User: A methionine on a loop of bacterial ribonuclease HII sits amid the site this 63-residue minibinder is modelled to cover. How do the two meet?

Target: MSQQFLFTASEPRIGELEELMRSRGHLHIIGVDEAGRGPLAGPVHAAAYWWSLEPGQEARWSGLNDSKKMRESQREALFDALCAEPARFELATSSAERIDAINILQATFEAMRSAVETLVRQRGQRPDLVVVDGNMIIPELDLPQQAIVKGDGRSLAIAAASVIAKVSRDRVMRQAEERWPGYGFSGHKGYGTAAHREAIATLGPTPLHRKSFKGVREHLEKSLE

Starting binder: MTDEQKAQKLMSKALWKLVPNAKNYTKEEFKKLAEKEKKKVQEKYPDGDFDVDLFLGEAFAKE

Co-folded model of the target and the binder:
Amino acid sequence: MSQQFLFTASEPRIGELEELMRSRGHLHIIGVDEAGRGPLAGPVHAAAYWWSLEPGQEARWSGLNDSKKMRESQREALFDALCAEPARFELATSSAERIDAINILQATFEAMRSAVETLVRQRGQRPDLVVVDGNMIIPELDLPQQAIVKGDGRSLAIAAASVIAKVSRDRVMRQAEERWPGYGFSGHKGYGTAAHREAIATLGPTPLHRKSFKGVREHLEKSLE
Amino acid sequence: MTDEQKAQKLMSKALWKLVPNAKNYTKEEFKKLAEKEKKKVQEKYPDGDFDVDLFLGEAFAKE
Repeated sequence: MSQQFLFTASEPRIGELEELMRSRGHLHIIGVDEAGRGPLAGPVHAAAYWWSLEPGQEARWSGLNDSKKMRESQREALFDALCAEPARFELATSSAERIDAINILQATFEAMRSAVETLVRQRGQRPDLVVVDGNMIIPELDLPQQAIVKGDGRSLAIAAASVIAKVSRDRVMRQAEERWPGYGFSGHKGYGTAAHREAIATLGPTPLHRKSFKGVREHLEKSLE
Repeated sequence: MTDEQKAQKLMSKALWKLVPNAKNYTKEEFKKLAEKEKKKVQEKYPDGDFDVDLFLGEAFAKE
């Protein structure tokens, strides 16, 4: 899939969205991304990152130009650098319990909307555009928006949000290993690997498991049958 | 708003009406409903593109 309306380049290049927005006079952009839609366990995390046109500040985002797979240590270092400016971002989460109550799609958009609304409130100004990774804008958000498929490879703002969402969630899942050993949370971060599914079948689900998901719900109250 | 933004807004509105009832459908049934809405949006905005599979993800627990 490609977005023919927004981009004409044959290969995606990080920062091309910000170049386009600058040409349109847009100075302030919120990038939005989530982490953890697919796992069998843990919360979904959504991050909103405030990008502004600031001449001479290109070094702030230089690590995001690594368009290929980052190592975990590189991603952690970027996270620390981005979070050193707390006025530029917000994080919101939805628990496994909330996901079970309203489904993963609603929970994800609820978290995205919360992160954006909190960030706008804290900064005290409206952005020129909210750019959301994926192909659906955030429902019930009264701001100009555009969804950008594979936006983390096209937008510095989205790429920054992606790092914040991913690393923050990975840290939660590594801590979950200490509380519920034997599931492998530190490695698979709650994704449905063969080892994770075997652990669920053997040990049963934890309170972190998304009880409505296939692969978890089959193991809930088997002893009561 | 650009035509792409208008198409995305129309598509998002249509899909958001379906999302609360997503667990009443298999993934394939919900996909067909979403594809129907995509076609309606494309009648108004012919160049509108929407990846239904990306939207659905791993959300469906029913098969």

Advisor: The binder's first helix lies against the target's Met136 and Ile137, while its third helix and nearby loops reach Leu105, Asn135 and Phe213. All structures and binding effects here are computed, not measured. Each candidate mutates the reference, the best binder so far, and is compared with it.

User: What does p.Lys62Gly do? This loop lysine only grazes target Arg217.

Advisor: The candidate is predicted to bind far better and becomes the reference. Gly62 makes a backbone-to-backbone hydrogen bond with target Lys214, and binder Glu63 forms a salt bridge with Arg217. Binder Trp16 gains target Leu105 and a hydrogen bond to Ile137's backbone. Glycine's flexibility may let the tail settle.

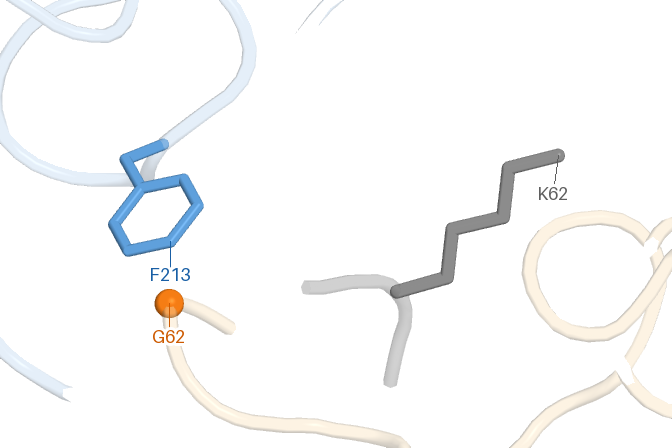
Here p.Lys62Gly appears near target Phe213, with the old binder laid onto the new pose, the old side chain gray, the new residue orange and target residues blue. The close-ups each come from a single predicted structure, whose polar contacts are dashed; the text goes by what most predictions agree on, which may be fewer bonds.

User: And p.Trp16Lys? Besides that hydrogen bond, this first-helix tryptophan touches target Leu105, Gln106, Phe109, Met136 and Pro139.

Advisor: It is predicted to bind worse. Lysine trades those contacts for a salt bridge with target Glu140, which probably cannot replace a broad ring covering a largely nonpolar patch.

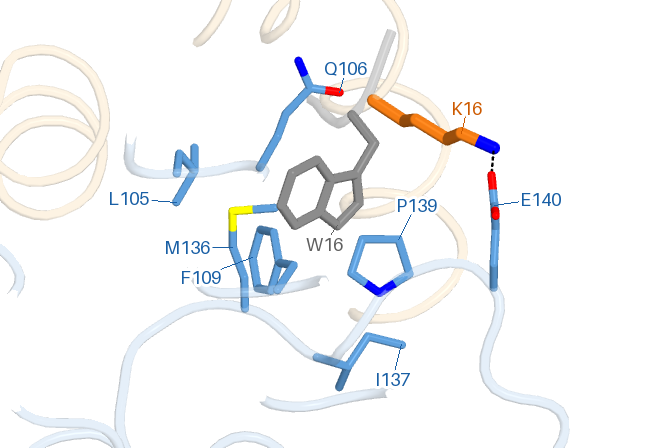
The p.Trp16Lys site is shown with target Leu105, Phe109, Met136 and Glu140.

User: What about p.Val19Ala + p.Gly62Met? First-helix Val19 rests on target Leu105 and Gln106, its backbone bonding to Asn103, while Gly62 bonds to target Lys214.

Advisor: This candidate is far less likely to bind, by the model. Ala19 scarcely reaches the target, and binder Trp16 loses its hydrogen bond. Met62 keeps the backbone bond and adds target Asn103, Phe213 and Arg217. Lost valine packing may outweigh those gains, but neither mutation is isolated.

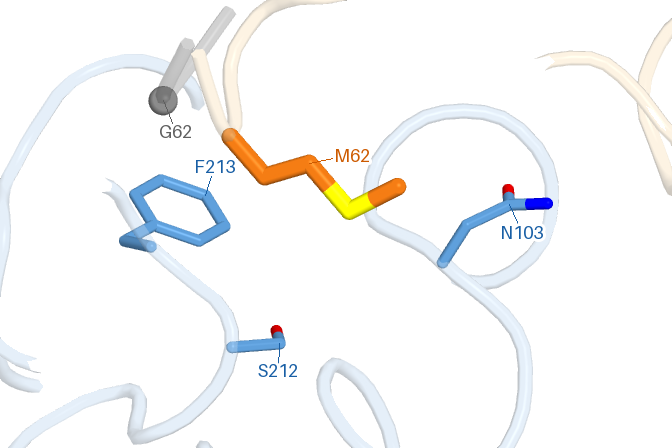
Target Asn103, Ser212 and Phe213 accompany p.Gly62Met.

User: Loop residue Asp47 has no steady target contact. How does p.Asp47Ser fare?

Advisor: It is predicted to be harmless, with no real gain, so the reference stays. Serine makes no lasting contact either, which probably explains the indifference.

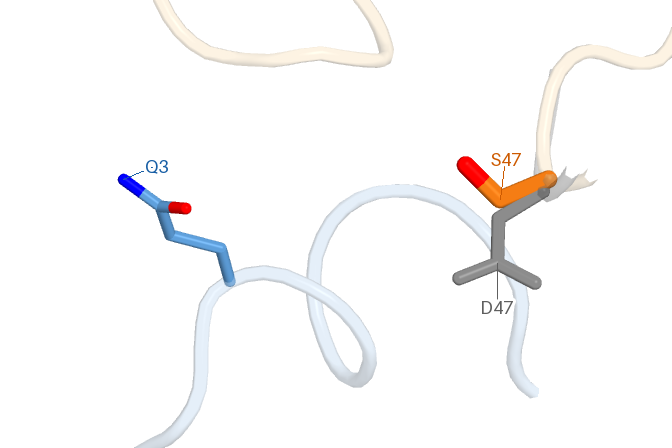
The p.Asp47Ser site is drawn with target Gln3.

User: Consider p.Glu58Asn + p.Ala61Pro. Third-helix Glu58 and loop Ala61 both touch target Arg37, the glutamate forming a salt bridge.

Advisor: The pair is predicted to be helpful, and both carry forward. Asn58 stays against Arg37 without the salt bridge, and Pro61 meets target Ile104 and Phe213, although binder Gly62 loses its backbone bond. Proline's rigid, nonpolar ring plausibly suits those hydrophobic partners, but this comparison cannot divide the credit.

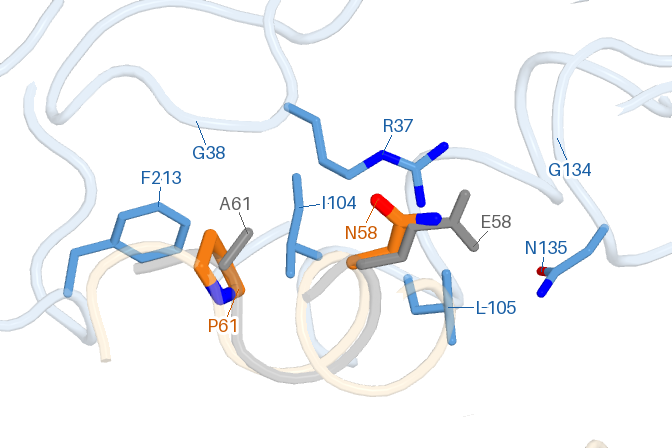
The pair p.Glu58Asn + p.Ala61Pro appears with target Arg37, Ile104 and Phe213.

User: How about p.Pro20Leu + p.Phe55Gln? The loop proline touches target Gln106, and the third-helix phenylalanine lies against target Leu105 and Met136.

Advisor: The candidate is predicted to bind far worse. Leu20 still touches Gln106, but Gln55 merely brushes target Arg37, and the binder shifts, loosening its Trp16 contacts. A polar amide probably suits the hydrophobic patch poorly, though losing proline may also matter.

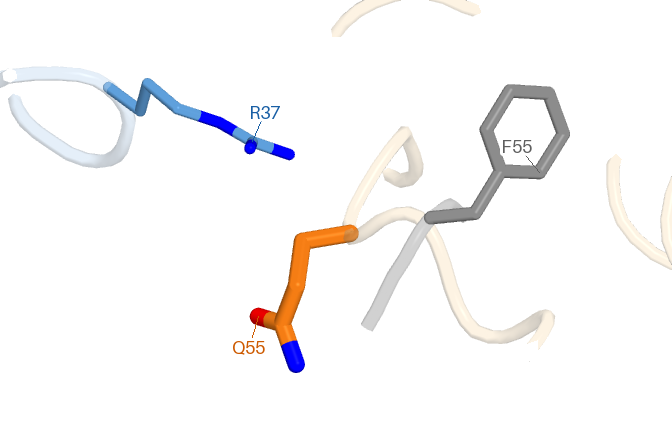
Target Arg37 is shown with p.Phe55Gln, the old binder superimposed on the new pose.

User: What of p.Asp3Ser + p.Ser12Tyr, in the first helix? Asp3 has no stable contact, while Ser12 touches target Ile137 and hydrogen-bonds to its backbone.

Advisor: Together they are predicted to be very harmful. No reliable placement emerges, so contacts cannot explain why. Tyrosine may be too large for serine's close fit, but the effects are not separated.

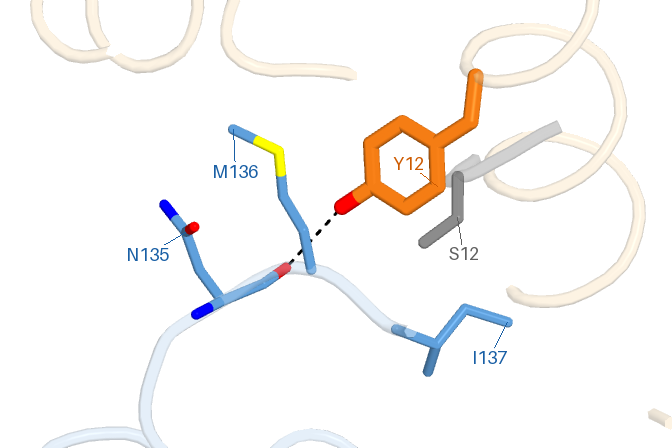
This view shows p.Ser12Tyr with target Asn135, Met136 and Ile137.

User: And p.Trp16Gln, replacing the ring that spans target Leu105, Phe109, Met136 and their neighbours?

Advisor: That candidate is much less likely to bind, by the model. Glutamine retains only target Pro139. Like lysine, it apparently lacks the broad nonpolar surface to cover this patch.

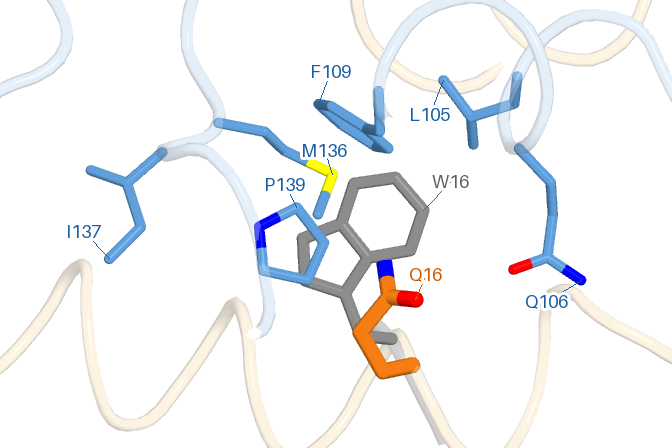
Target Leu105, Phe109, Met136 and Pro139 frame p.Trp16Gln.

User: What happens with p.Thr2Ser + p.Asn58Glu? Thr2, in the opening loop, grazes target Gln3, and Asn58 leans on target Arg37.

Advisor: It is predicted to bind worse. Ser2 has no steady contact, and Glu58 restores the salt bridge. The contacts do not explain the decline, and either mutation could contribute. An exposed salt bridge need not help, since both charges give up interactions with water.

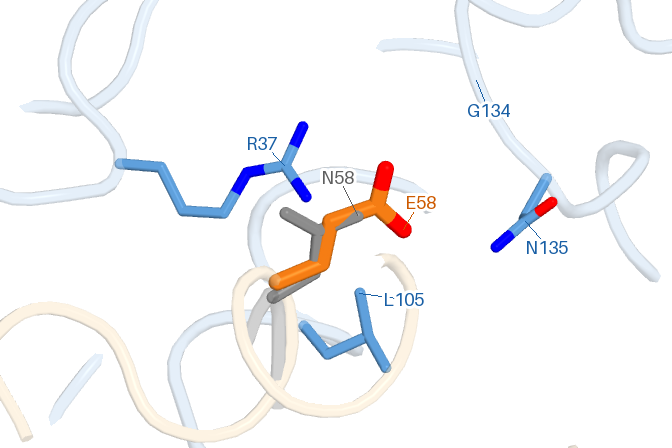
The p.Asn58Glu site appears with target Arg37, Leu105 and Asn135.

User: Third-helix Ala59 just brushes target Ile104 and Leu105. What does p.Ala59Leu do?

Advisor: This candidate is more likely to bind, by the model, and becomes the reference. Leucine settles against Leu105, its longer hydrophobic side chain probably filling space that alanine leaves empty.

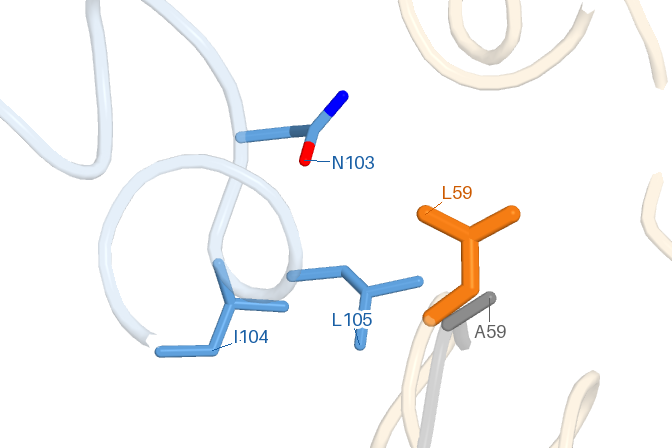
Target Asn103, Ile104 and Leu105 are drawn around p.Ala59Leu.

User: And p.Gln8Tyr? This first-helix glutamine touches target Ile137 and Ala147, hydrogen-bonding to the latter's backbone.

Advisor: The mutation is predicted to be very harmful. The binder's position becomes too uncertain to assign contacts. A bulky, rigid ring may be unable to reproduce the slender amide's bond.

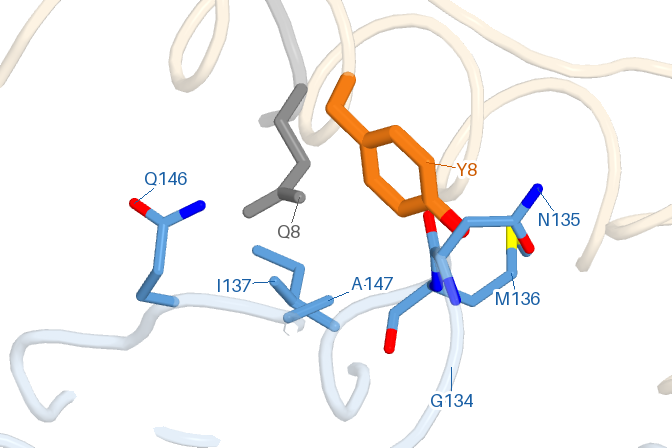
The p.Gln8Tyr candidate is laid onto the earlier pose, with target Ile137, Gln146 and Ala147.

User: What about p.Pro20Ser, where the loop rests against target Gln106?

Advisor: It is predicted to bind much worse. Serine hardly reaches Gln106, binder Trp16 loses target Leu105 and its hydrogen bond, and binder Phe50 loses target Met136. Proline may brace the end of the first helix, consistent with the same Trp16 losses in the Leu20 candidate.

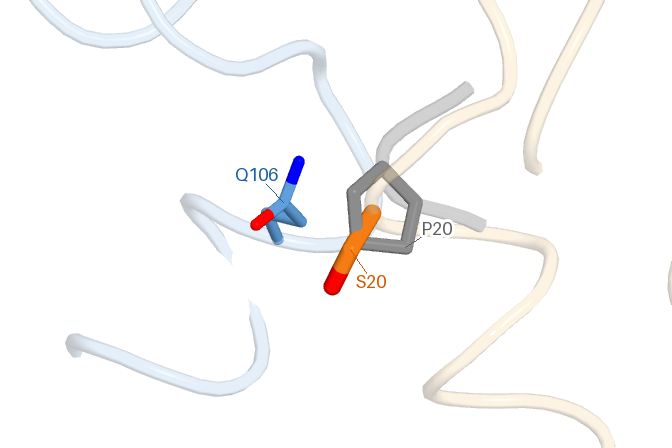
Target Gln106 is shown beside p.Pro20Ser.

User: First-helix Leu15 contacts target Met136. How does p.Leu15Tyr fare?

Advisor: By the model, it is far less likely to bind. Tyrosine keeps that contact, but binder Phe50 loses target Asn135 and Met136, and binder Leu54 loses target Val149. The larger ring probably crowds its neighbours.

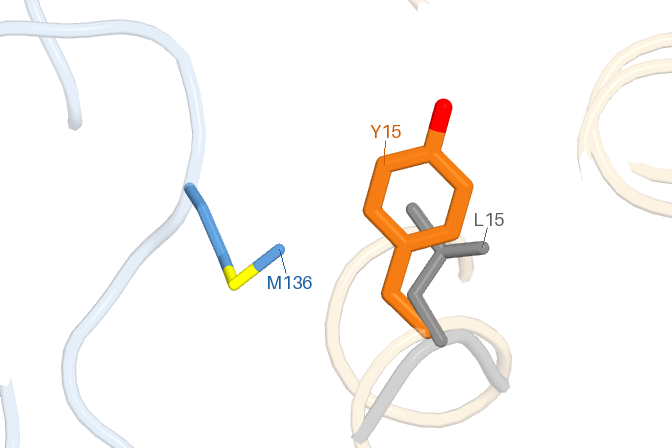
The p.Leu15Tyr site is pictured with target Met136.

User: Consider p.Trp16Val + p.Phe50Tyr. Trp16 covers the patch around target Phe109, and loop Phe50 lies on target Asn135 and Met136.

Advisor: The candidate is predicted to bind far worse, with no dependable arrangement to inspect. Valine's small size is a plausible cause, given the other Trp16 replacements, but tyrosine's added hydroxyl could contribute.

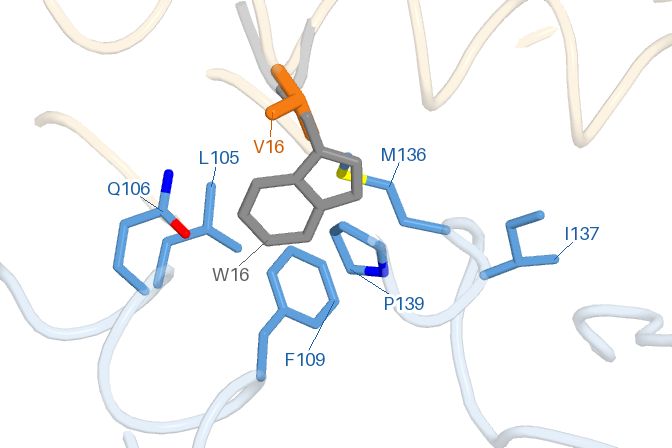
Here p.Trp16Val appears with target Leu105, Phe109, Met136 and Pro139.

User: And p.Phe50Val + p.Leu59Val? Phe50 touches target Asn135 and Met136, while Leu59 touches target Leu105.

Advisor: The pair is predicted to be strongly harmful. Val50 keeps only Asn135, Val59 scarcely reaches Leu105, and binder Gln5 and Trp16 lose hydrogen bonds. Both valines seem too short, though their separate costs are unknown.

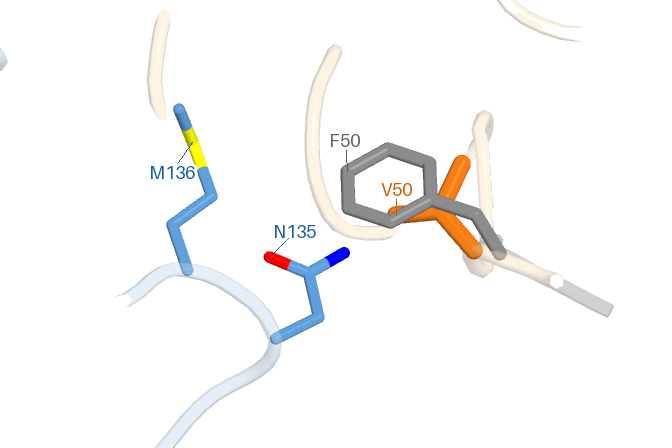
Target Asn135 and Met136 accompany p.Phe50Val.

User: What does p.Glu4Asn do? In the reference, this first-helix glutamate has no persistent target contact.

Advisor: It is predicted to bind about equally well, and the reference stays. Asparagine also finds no steady partner, suggesting that the charge matters little here.

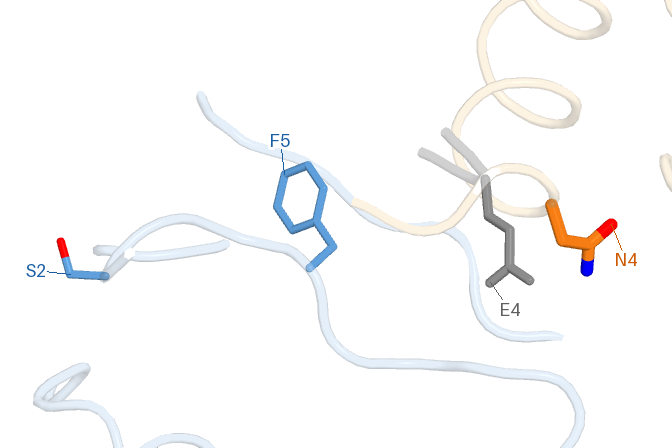
The p.Glu4Asn site is shown with target Ser2 and Phe5.

User: How about p.Phe50Leu, replacing the ring against target Asn135 and Met136?

Advisor: It is predicted to bind far worse. Leucine touches both residues, yet binder Val19 loses its bond to target Asn103, and binder Pro20 and Leu54 lose target Gln106 and Val149, respectively. Phenylalanine's shape may position the wider interface in a way that hydrophobicity alone cannot.

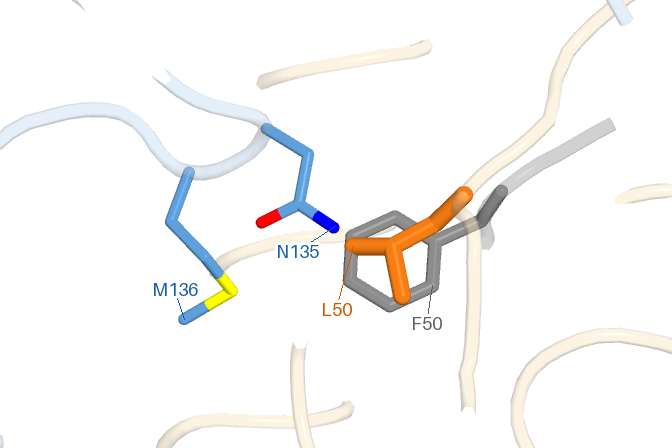
This close-up shows p.Phe50Leu with target Asn135 and Met136.

User: Which design is best overall?

Advisor: The one carrying p.Glu58Asn + p.Ala59Leu + p.Ala61Pro + p.Lys62Gly. It is predicted to bind far better than the start, with a confidently modelled interface.

Final binder: MTDEQKAQKLMSKALWKLVPNAKNYTKEEFKKLAEKEKKKVQEKYPDGDFDVDLFLGNLFPGE

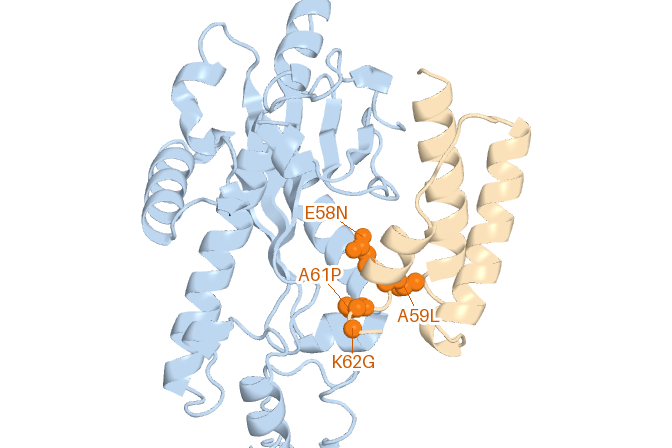
The whole complex shows the target in pale blue and the binder in pale orange, with side chains that differ from the start as orange spheres.

User: What does this target want from a binder?

Advisor: The predictions favor well-fitted hydrophobic cover over target Leu105, Phe109 and Met136. On the binder, that means tryptophan at 16, phenylalanines at 50 and 55, leucines at 15 and 59, and valine at 19, though the evidence for 19 and 55 comes from paired mutations.

Around that core, they favor slim polar groups that bond to the target's backbone, as binder Gln8 and Ser12 do. In the binder's loops they favor rigid Pro20 and flexible Gly62, while Asn58 and Pro61 are supported as a pair, facing target Arg37, Ile104 and Phe213. Binder positions 4 and 47 tolerate the polar replacements tried.

They disfavor shrinking the core side chains or making them polar, placing bulky rings at binder positions 8, 15 and possibly 12, and trading broad packing for a salt bridge.